A phenylalanine sits on the helical face of our target, a YlxR family protein from Bacillota, with a leucine and acidic and basic side chains nearby. The binder is a 120-residue nanobody. Every structure and outcome here is computed, a model's prediction of binding with no measurement behind it.

Target: MKPRKIPMRKCVVSQQLYPKKELTRIVRQGDGTVAIDPSGRLNGRGAYISLNPELALKAKKSKVFERQLEVSIPDSFYDELFAYLEHKKARSLLGL

Starting nanobody: EVQLVESGGGLVQAGGSLRLSCAASGFTVSSAISYWYRQAPGKEREWVAAIIRSGRTFYADSVKGRFTISRDNSKNTVYLQMNSLKPEDTAVYYCNVVDFLSGLSYNRYWGQGTQVTVSS

Modelled complex:
Amino acid sequence: MKPRKIPMRKCVVSQQLYPKKELTRIVRQGDGTVAIDPSGRLNGRGAYISLNPELALKAKKSKVFERQLEVSIPDSFYDELFAYLEHKKARSLLGL
Amino acid sequence: EVQLVESGGGLVQAGGSLRLSCAASGFTVSSAISYWYRQAPGKEREWVAAIIRSGRTFYADSVKGRFTISRDNSKNTVYLQMNSLKPEDTAVYYCNVVDFLSGLSYNRYWGQGTQVTVSS
């Protein structure tokens, strides 16, 4: 029986590898806005962050997404990301 | 001293409505992220809704379109309007707040909870 290969992606904040399903993609869209991309299907330059909500605070301070995506990111996006990651982490712990 | 006091729970028939209140003291709700969570007997606590500092709102899929989170800054209070209630909404509902500090830290506060029971 062959083991299944699990796709791995890097969290740009922690620089550690995670299974893709444990990551959240954020994307700079064609109009220059940044959005959370739960499906991974939005068009644009993307970056991944793992499920730890505190990484949203770290990303805000370090500006890593602004450098990676070459765009200015409003403070309200980081609040949105924090709330989203907390929700996603809670669902992951329940096996959802 | 920070306090969060929930109220407005009770027994209601399916299809009915309730409005929960979370009165805050010791911090300003407009400067924090506020959440509603719920916990049914024998289940894990579940995220329900959030309102962030800009006033933008987010909802769990199971309540979207039926529940509305809001805040009244003059009363320092967060609300959850619950419409079209279903028996599966039966739970203790908790107010939760994240108050950001300087740097990378924050404080998280929980209310005591208010019981919502939806009968069929």

Numbering runs sequentially along each chain, not by an antibody scheme. The phenylalanine is target F82, which starts out against V98, F100 and Y106 of the binder's CDR3, while CDR2 faces target D79 and E80. Every swap is in the binder and is made on the baseline, the best design so far.

## Trial 1: positions 98 and 103

V to T at position 98 with G to S at 103, versus the starting design: stronger predicted binding. Threonine keeps valine's branched shape and its packing on target F82, and adds a hydrogen bond to target E86. S103 grazes target L57 and K61, where glycine made no lasting contact. The hydrogen bond is a plausible contributor, but the swaps arrive together, and both join the baseline.

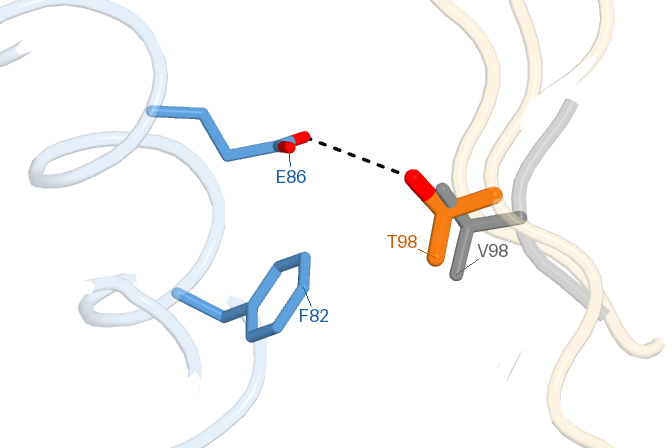
V to T at position 98 near target F82 and E86, with the old side chain gray, the new one orange and target residues blue. These views use one predicted model apiece and draw its polar contacts as dashes; the discussion ignores those that don't recur across predictions.

## Trial 2: positions 58 and 102

The way I see it, F to Y at position 58 with S to D at 102 is a predicted loss for binding. In CDR2, Y58 keeps the packing on target E80 and adds a hydrogen bond to it. Neither side chain at 102 holds a target contact. The contacts don't explain the loss, and the baseline stands.

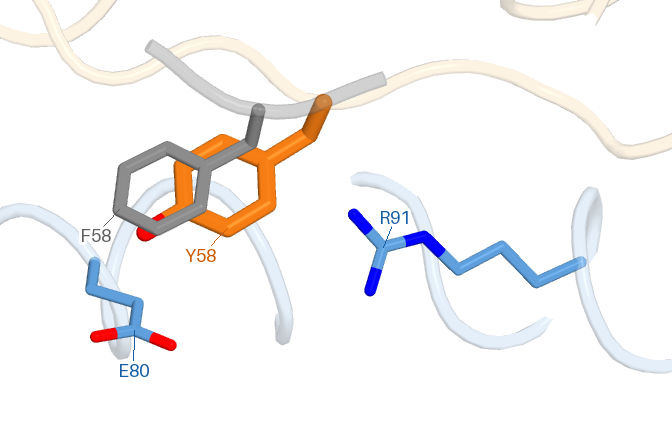
F to Y at position 58, with target E80 and R91.

## Trial 3: position 106

Y to F at position 106 leaves the nanobody a weaker binder in the model. The ring still lies against target E54, L57 and F82, but the binder's Y35 loses its hydrogen bond to target E86. Removing the hydroxyl may have an indirect cost in this setting, and Y106 stays.

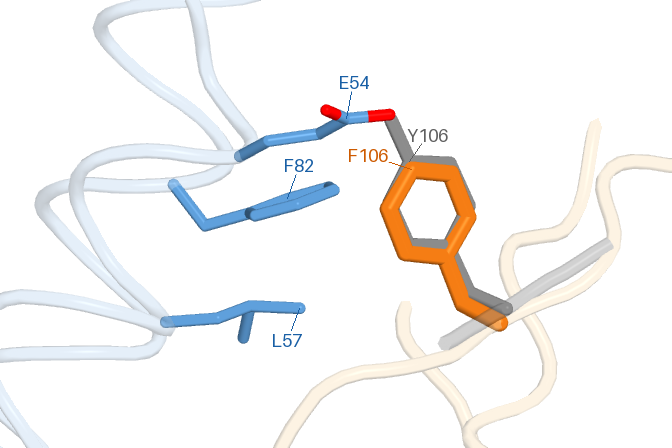
Y to F at position 106, with target E54, L57 and F82.

## Trial 4: positions 52 and 106

For I to Y at position 52 with Y to H at 106, the predicted outcome is a large loss of affinity. The model cannot place this variant reliably. I52 in CDR2 had rested on target S76 and D79, where tyrosine may be too bulky, and histidine offers a smaller, more polar ring to target L57 and F82. Neither is kept.

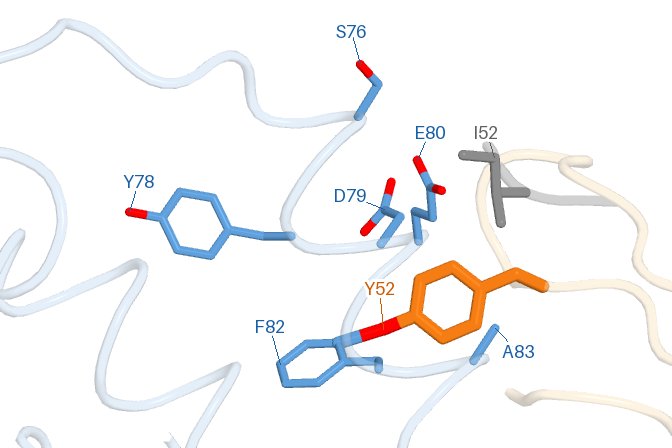
I to Y at position 52, with target S76, D79, E80 and F82 among the residues drawn.

## Trial 5: positions 33 and 58

I'd call I to L at position 33 with F to V at 58 a heavy loser for predicted binding. No dependable complex emerges, and the pair is dropped. I33 in CDR1 had fitted against target D79 and F82, and F58 against E80. Leucine branches differently and valine is shorter, so either could spoil the fit while remaining hydrophobic.

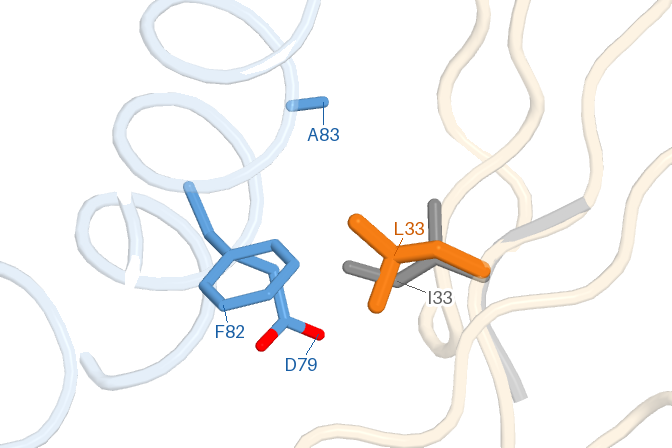
I to L at position 33, laid onto the baseline's pose, with target D79, F82 and A83.

## Trial 6: positions 52 and 104

Predicted binding after I to G at position 52 and L to G at 104 is far weaker. The binding mode becomes uncertain. Glycine removes the side chains that met target S76 and D79 from CDR2, and L57, K58 and K61 from CDR3, and it may loosen both loops. The baseline is unchanged.

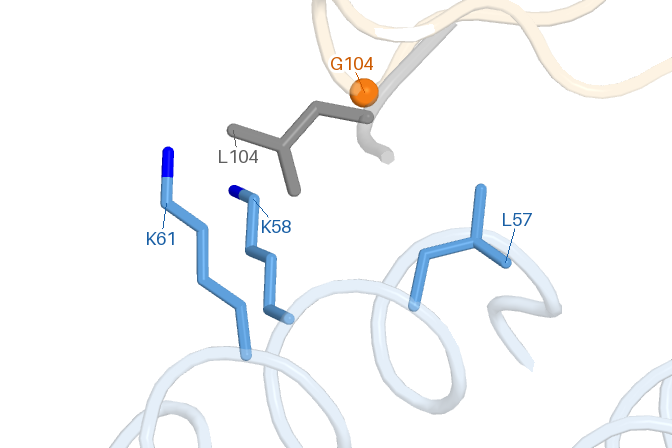
L to G at position 104, laid onto the baseline's pose, with target L57, K58 and K61.

## Trial 7: positions 100 and 103

F to P at position 100 with S to D at 103, versus the baseline: much weaker predicted binding. The model finds no convincing placement. Proline takes away the ring spanning target L57 and F82 and constrains the backbone, while aspartate adds charge where serine only brushed target L57 and K61. I suspect the proline, but cannot separate the two. Both are discarded.

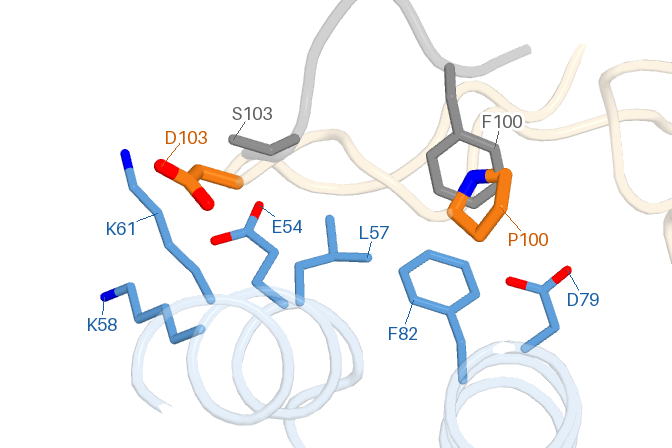
F to P at position 100 and S to D at 103, laid onto the baseline's pose, with target residues including L57, K61 and F82.

## Trial 8: position 99

As I read it, D to L at position 99 is a gain for predicted binding. Neither side chain stays in touch with the target, so contacts give no explanation. Leucine might help shape CDR3, or shedding a negative charge might suit a partly acidic site. L99 enters the baseline.

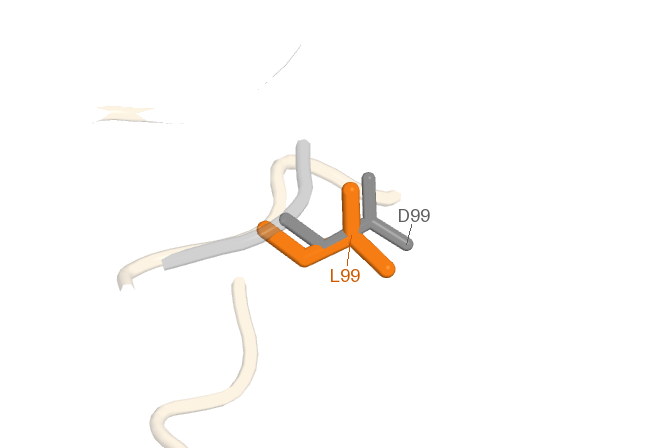
D to L at position 99, with no target residue near enough to draw.

## Trial 9: positions 33 and 106

I to N at position 33 with Y to N at 106 leaves a far weaker binder, by prediction. The complex is too uncertain to read. I33 had leaned on target D79, and Y106 on E54, L57 and F82. Small polar amides probably replace that nonpolar surface poorly, and neither is retained.

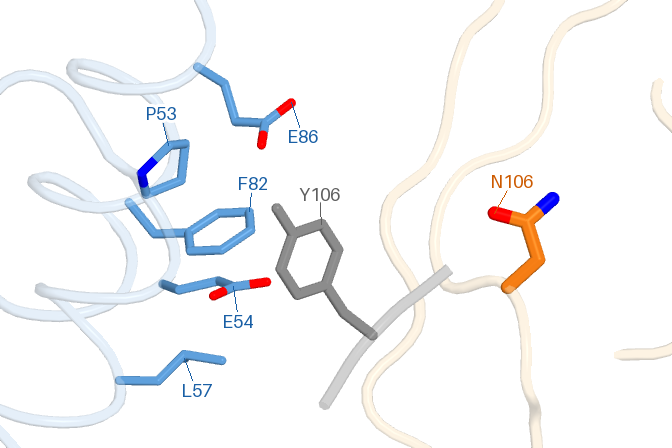
Y to N at position 106, laid onto the baseline's pose, with target E54, L57 and F82 among the residues drawn.

## Trial 10: positions 35 and 53

With Y to V at position 35 and R to K at 53, the model predicts a steep loss of affinity. It offers no trustworthy pose. Y35 in CDR1 had covered target A83, which valine may not reach. R53 in CDR2 had held target D79 through a salt bridge and a backbone hydrogen bond, despite the like charge of target K60 nearby. Either swap could be responsible, and the baseline holds.

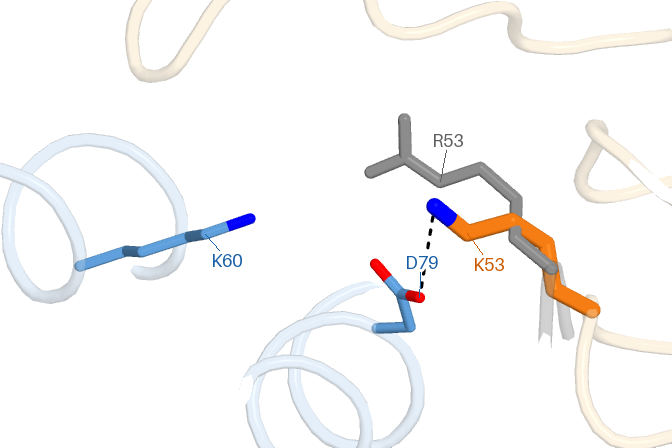
R to K at position 53, with target K60 and D79.

## Trial 11: positions 58 and 106

I'd call F to M at position 58 with Y to F at 106 a winner for predicted binding. Flexible methionine keeps the contact with target E80 and extends to A83 and Y84, while F106 preserves the packing on E54, L57 and F82. Since F106 alone lost in trial 3, it is tempting to credit methionine, but the baseline has since acquired L99 and M58 is untested alone. Both swaps carry forward.

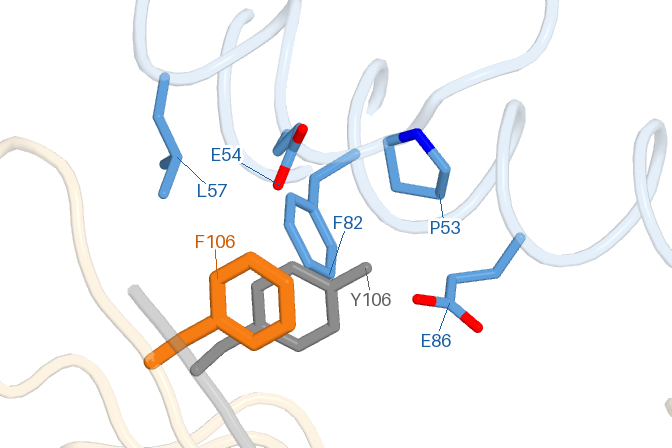
Y to F at position 106, with target P53, E54, L57, F82 and E86.

## Trial 12: position 53

Binding after R to K at position 53, now on its own, is predicted to be weaker. Lysine keeps the salt bridge to target D79 but loses the packing and backbone hydrogen bond there. The binder's M58 also leaves target E80, though its W47 picks up E86. Arginine's broad, flat guanidinium seems to supply more than charge, so R53 stays.

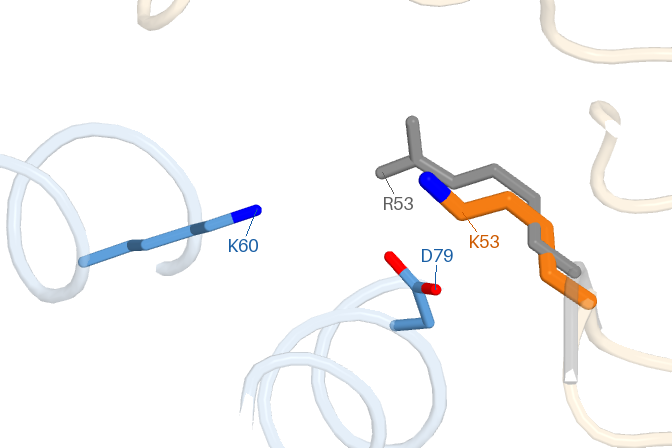
R to K at position 53, beside target K60 and D79.

## Trial 13: positions 100 and 105

F to Y at position 100 with S to Q at 105, against the baseline: weaker in the prediction. Y100 keeps target L57 and hydrogen-bonds to D79, but gives up F82, and the binder's R53 stops packing on D79. Q105, like serine, only skims target L57. The hydroxyl may draw the ring away from a better nonpolar contact, though Q105 could share the blame. Neither is adopted.

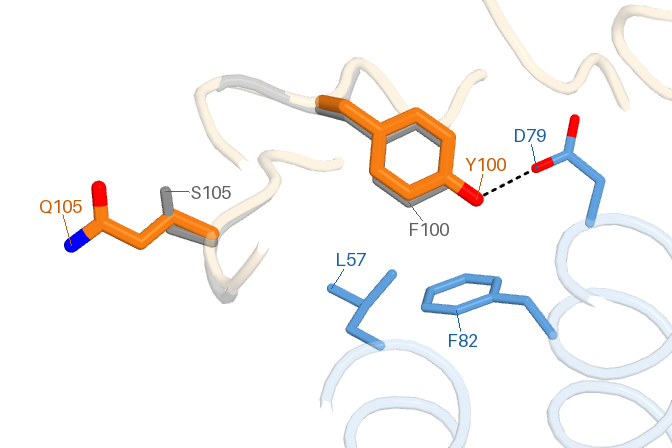
F to Y at position 100 and S to Q at 105, with target L57, D79 and F82.

## Trial 14: positions 52 and 104

To my eye, I to G at position 52 with L to E at 104 is a major loss for predicted binding. The model settles on no reliable arrangement. Glycine removes the packing on target D79 and E80. Glutamate might pair with target K58 or K61, but is a poor substitute for leucine against L57. With G52 present, as in trial 6, position 104 cannot be judged separately. Both are set aside.

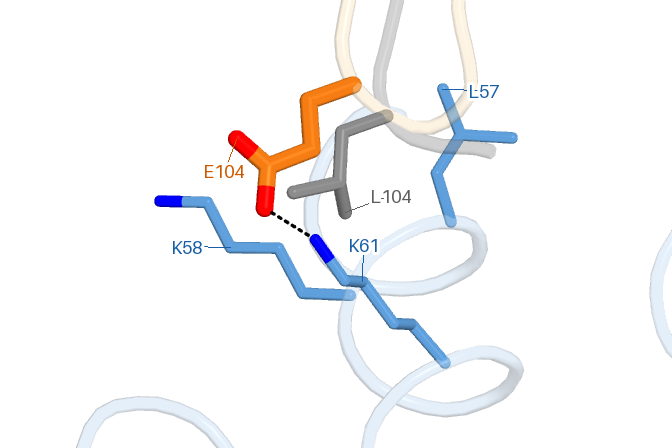
L to E at position 104, with target L57, K58 and K61.

## Trial 15: position 35

Y to L at position 35 leaves the nanobody a much weaker predicted binder. Tyrosine lay against target A83 and E86, whereas leucine hardly reaches E86. The binder's R53 also loses its backbone hydrogen bond to target D79, and its L104 comes off L57. The long aromatic side chain appears to help seat the whole interface, which would fit trial 10 too. Y35 remains.

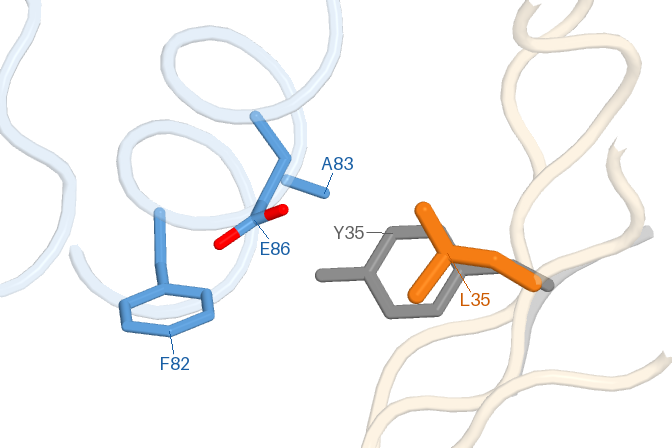
Y to L at position 35, with target F82, A83 and E86.

## Trial 16: position 105

For S to P at position 105, the predicted outcome is a sharp drop in affinity. Serine's light touch on target L57 vanishes, the neighboring L104 loses target L57 and K58, and R53 no longer packs on target D79. Proline probably bends CDR3 out of its binding shape, so serine is kept.

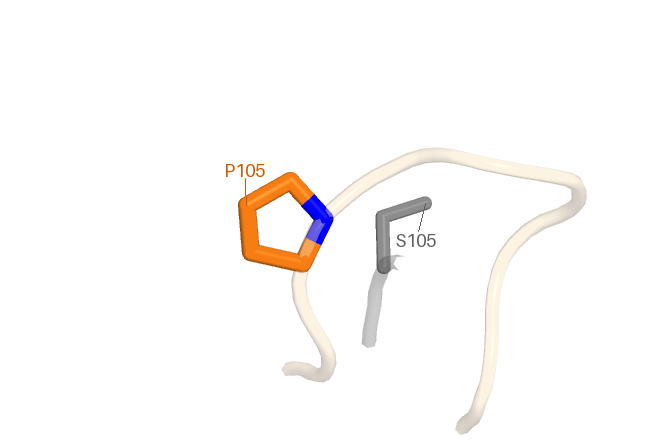
S to P at position 105, with no target residue within drawing range.

## Trial 17: position 50

I'd count A to D at position 50 a winner for computed binding. In CDR2, alanine grazed target A83, and aspartate grazes both A83 and H87. The binder's R108 adds packing on target E86, while its M58 loses A83 and Y84. A carboxylate could suit the histidine, but such faint contact doesn't clearly explain the gain. D50 joins the baseline.

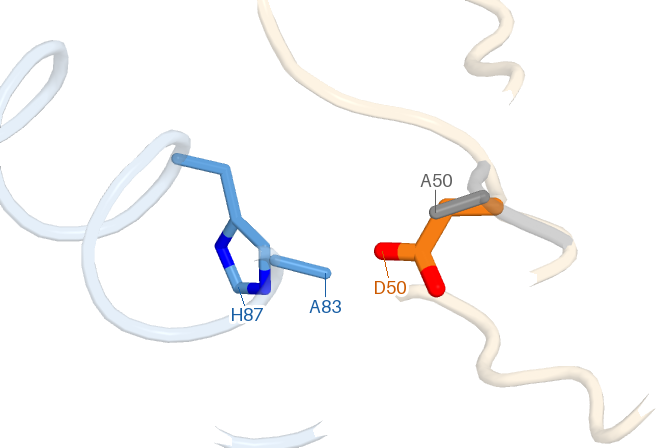
A to D at position 50, with target A83 and H87.

## Trial 18: position 33

Expected binding after I to S at position 33 is far weaker. Isoleucine packed on target D79 and F82, and serine holds neither. The binder's R53 loses its packing and backbone hydrogen bond to D79, although R56 gains packing on target E80. Together with trials 5 and 9, this suggests that isoleucine's nonpolar bulk and shape both matter. I33 stays.

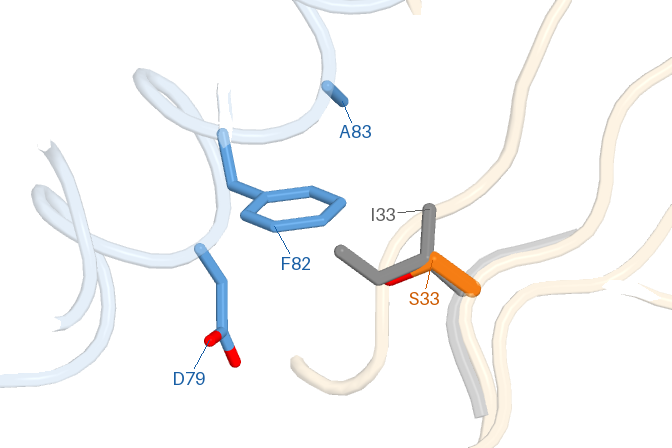
I to S at position 33, with target D79, F82 and A83.

## What the target wants

The best design is that of trial 17, carrying D50, M58, T98, L99, S103 and F106. It has a confidently modelled interface and is predicted to bind far better than the start.

Final nanobody: EVQLVESGGGLVQAGGSLRLSCAASGFTVSSAISYWYRQAPGKEREWVADIIRSGRTMYADSVKGRFTISRDNSKNTVYLQMNSLKPEDTAVYYCNVTLFLSSLSFNRYWGQGTQVTVSS

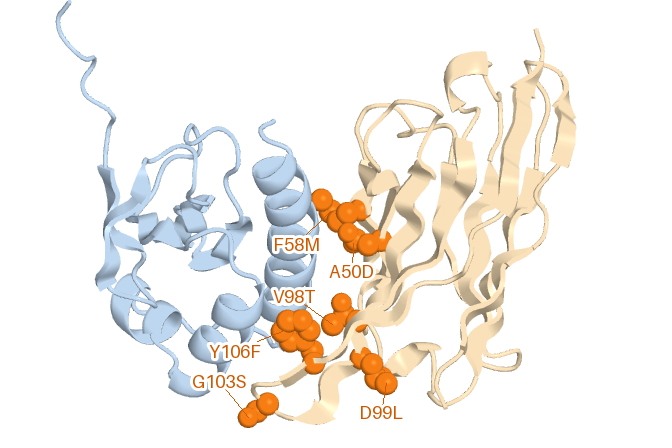
The final complex, with the target pale blue, the binder pale orange and side chains that differ from the start as orange spheres.

The predictions favor nonpolar cover over target F82 and L57. Binder I33 and T98 meet F82, aromatic rings at 100 and 106 span both, and L104 lies across L57, K58 and K61. Around this core, they favor a compact hydrophobe like I52 against target S76, D79 and E80, and tyrosine at 35 against A83 and E86. Arginines answer the target's acids, with R53 on D79, R56 on E80 and R108 on E86, though only R53 was varied. Framework W47 and E44, also unvaried, rest on target H87 and L94. Away from the close contacts, leucine at 99 and aspartate at 50 each help in the model.

The clearest things to avoid, in these predictions, are serine at 33, leucine at 35, lysine at 53 and proline at 105. Small or polar replacements at 52, 100, 104 and 106 also fare badly, though only in paired swaps. An added hydrogen bond guarantees nothing here, especially when packing on target F82 is lost with it.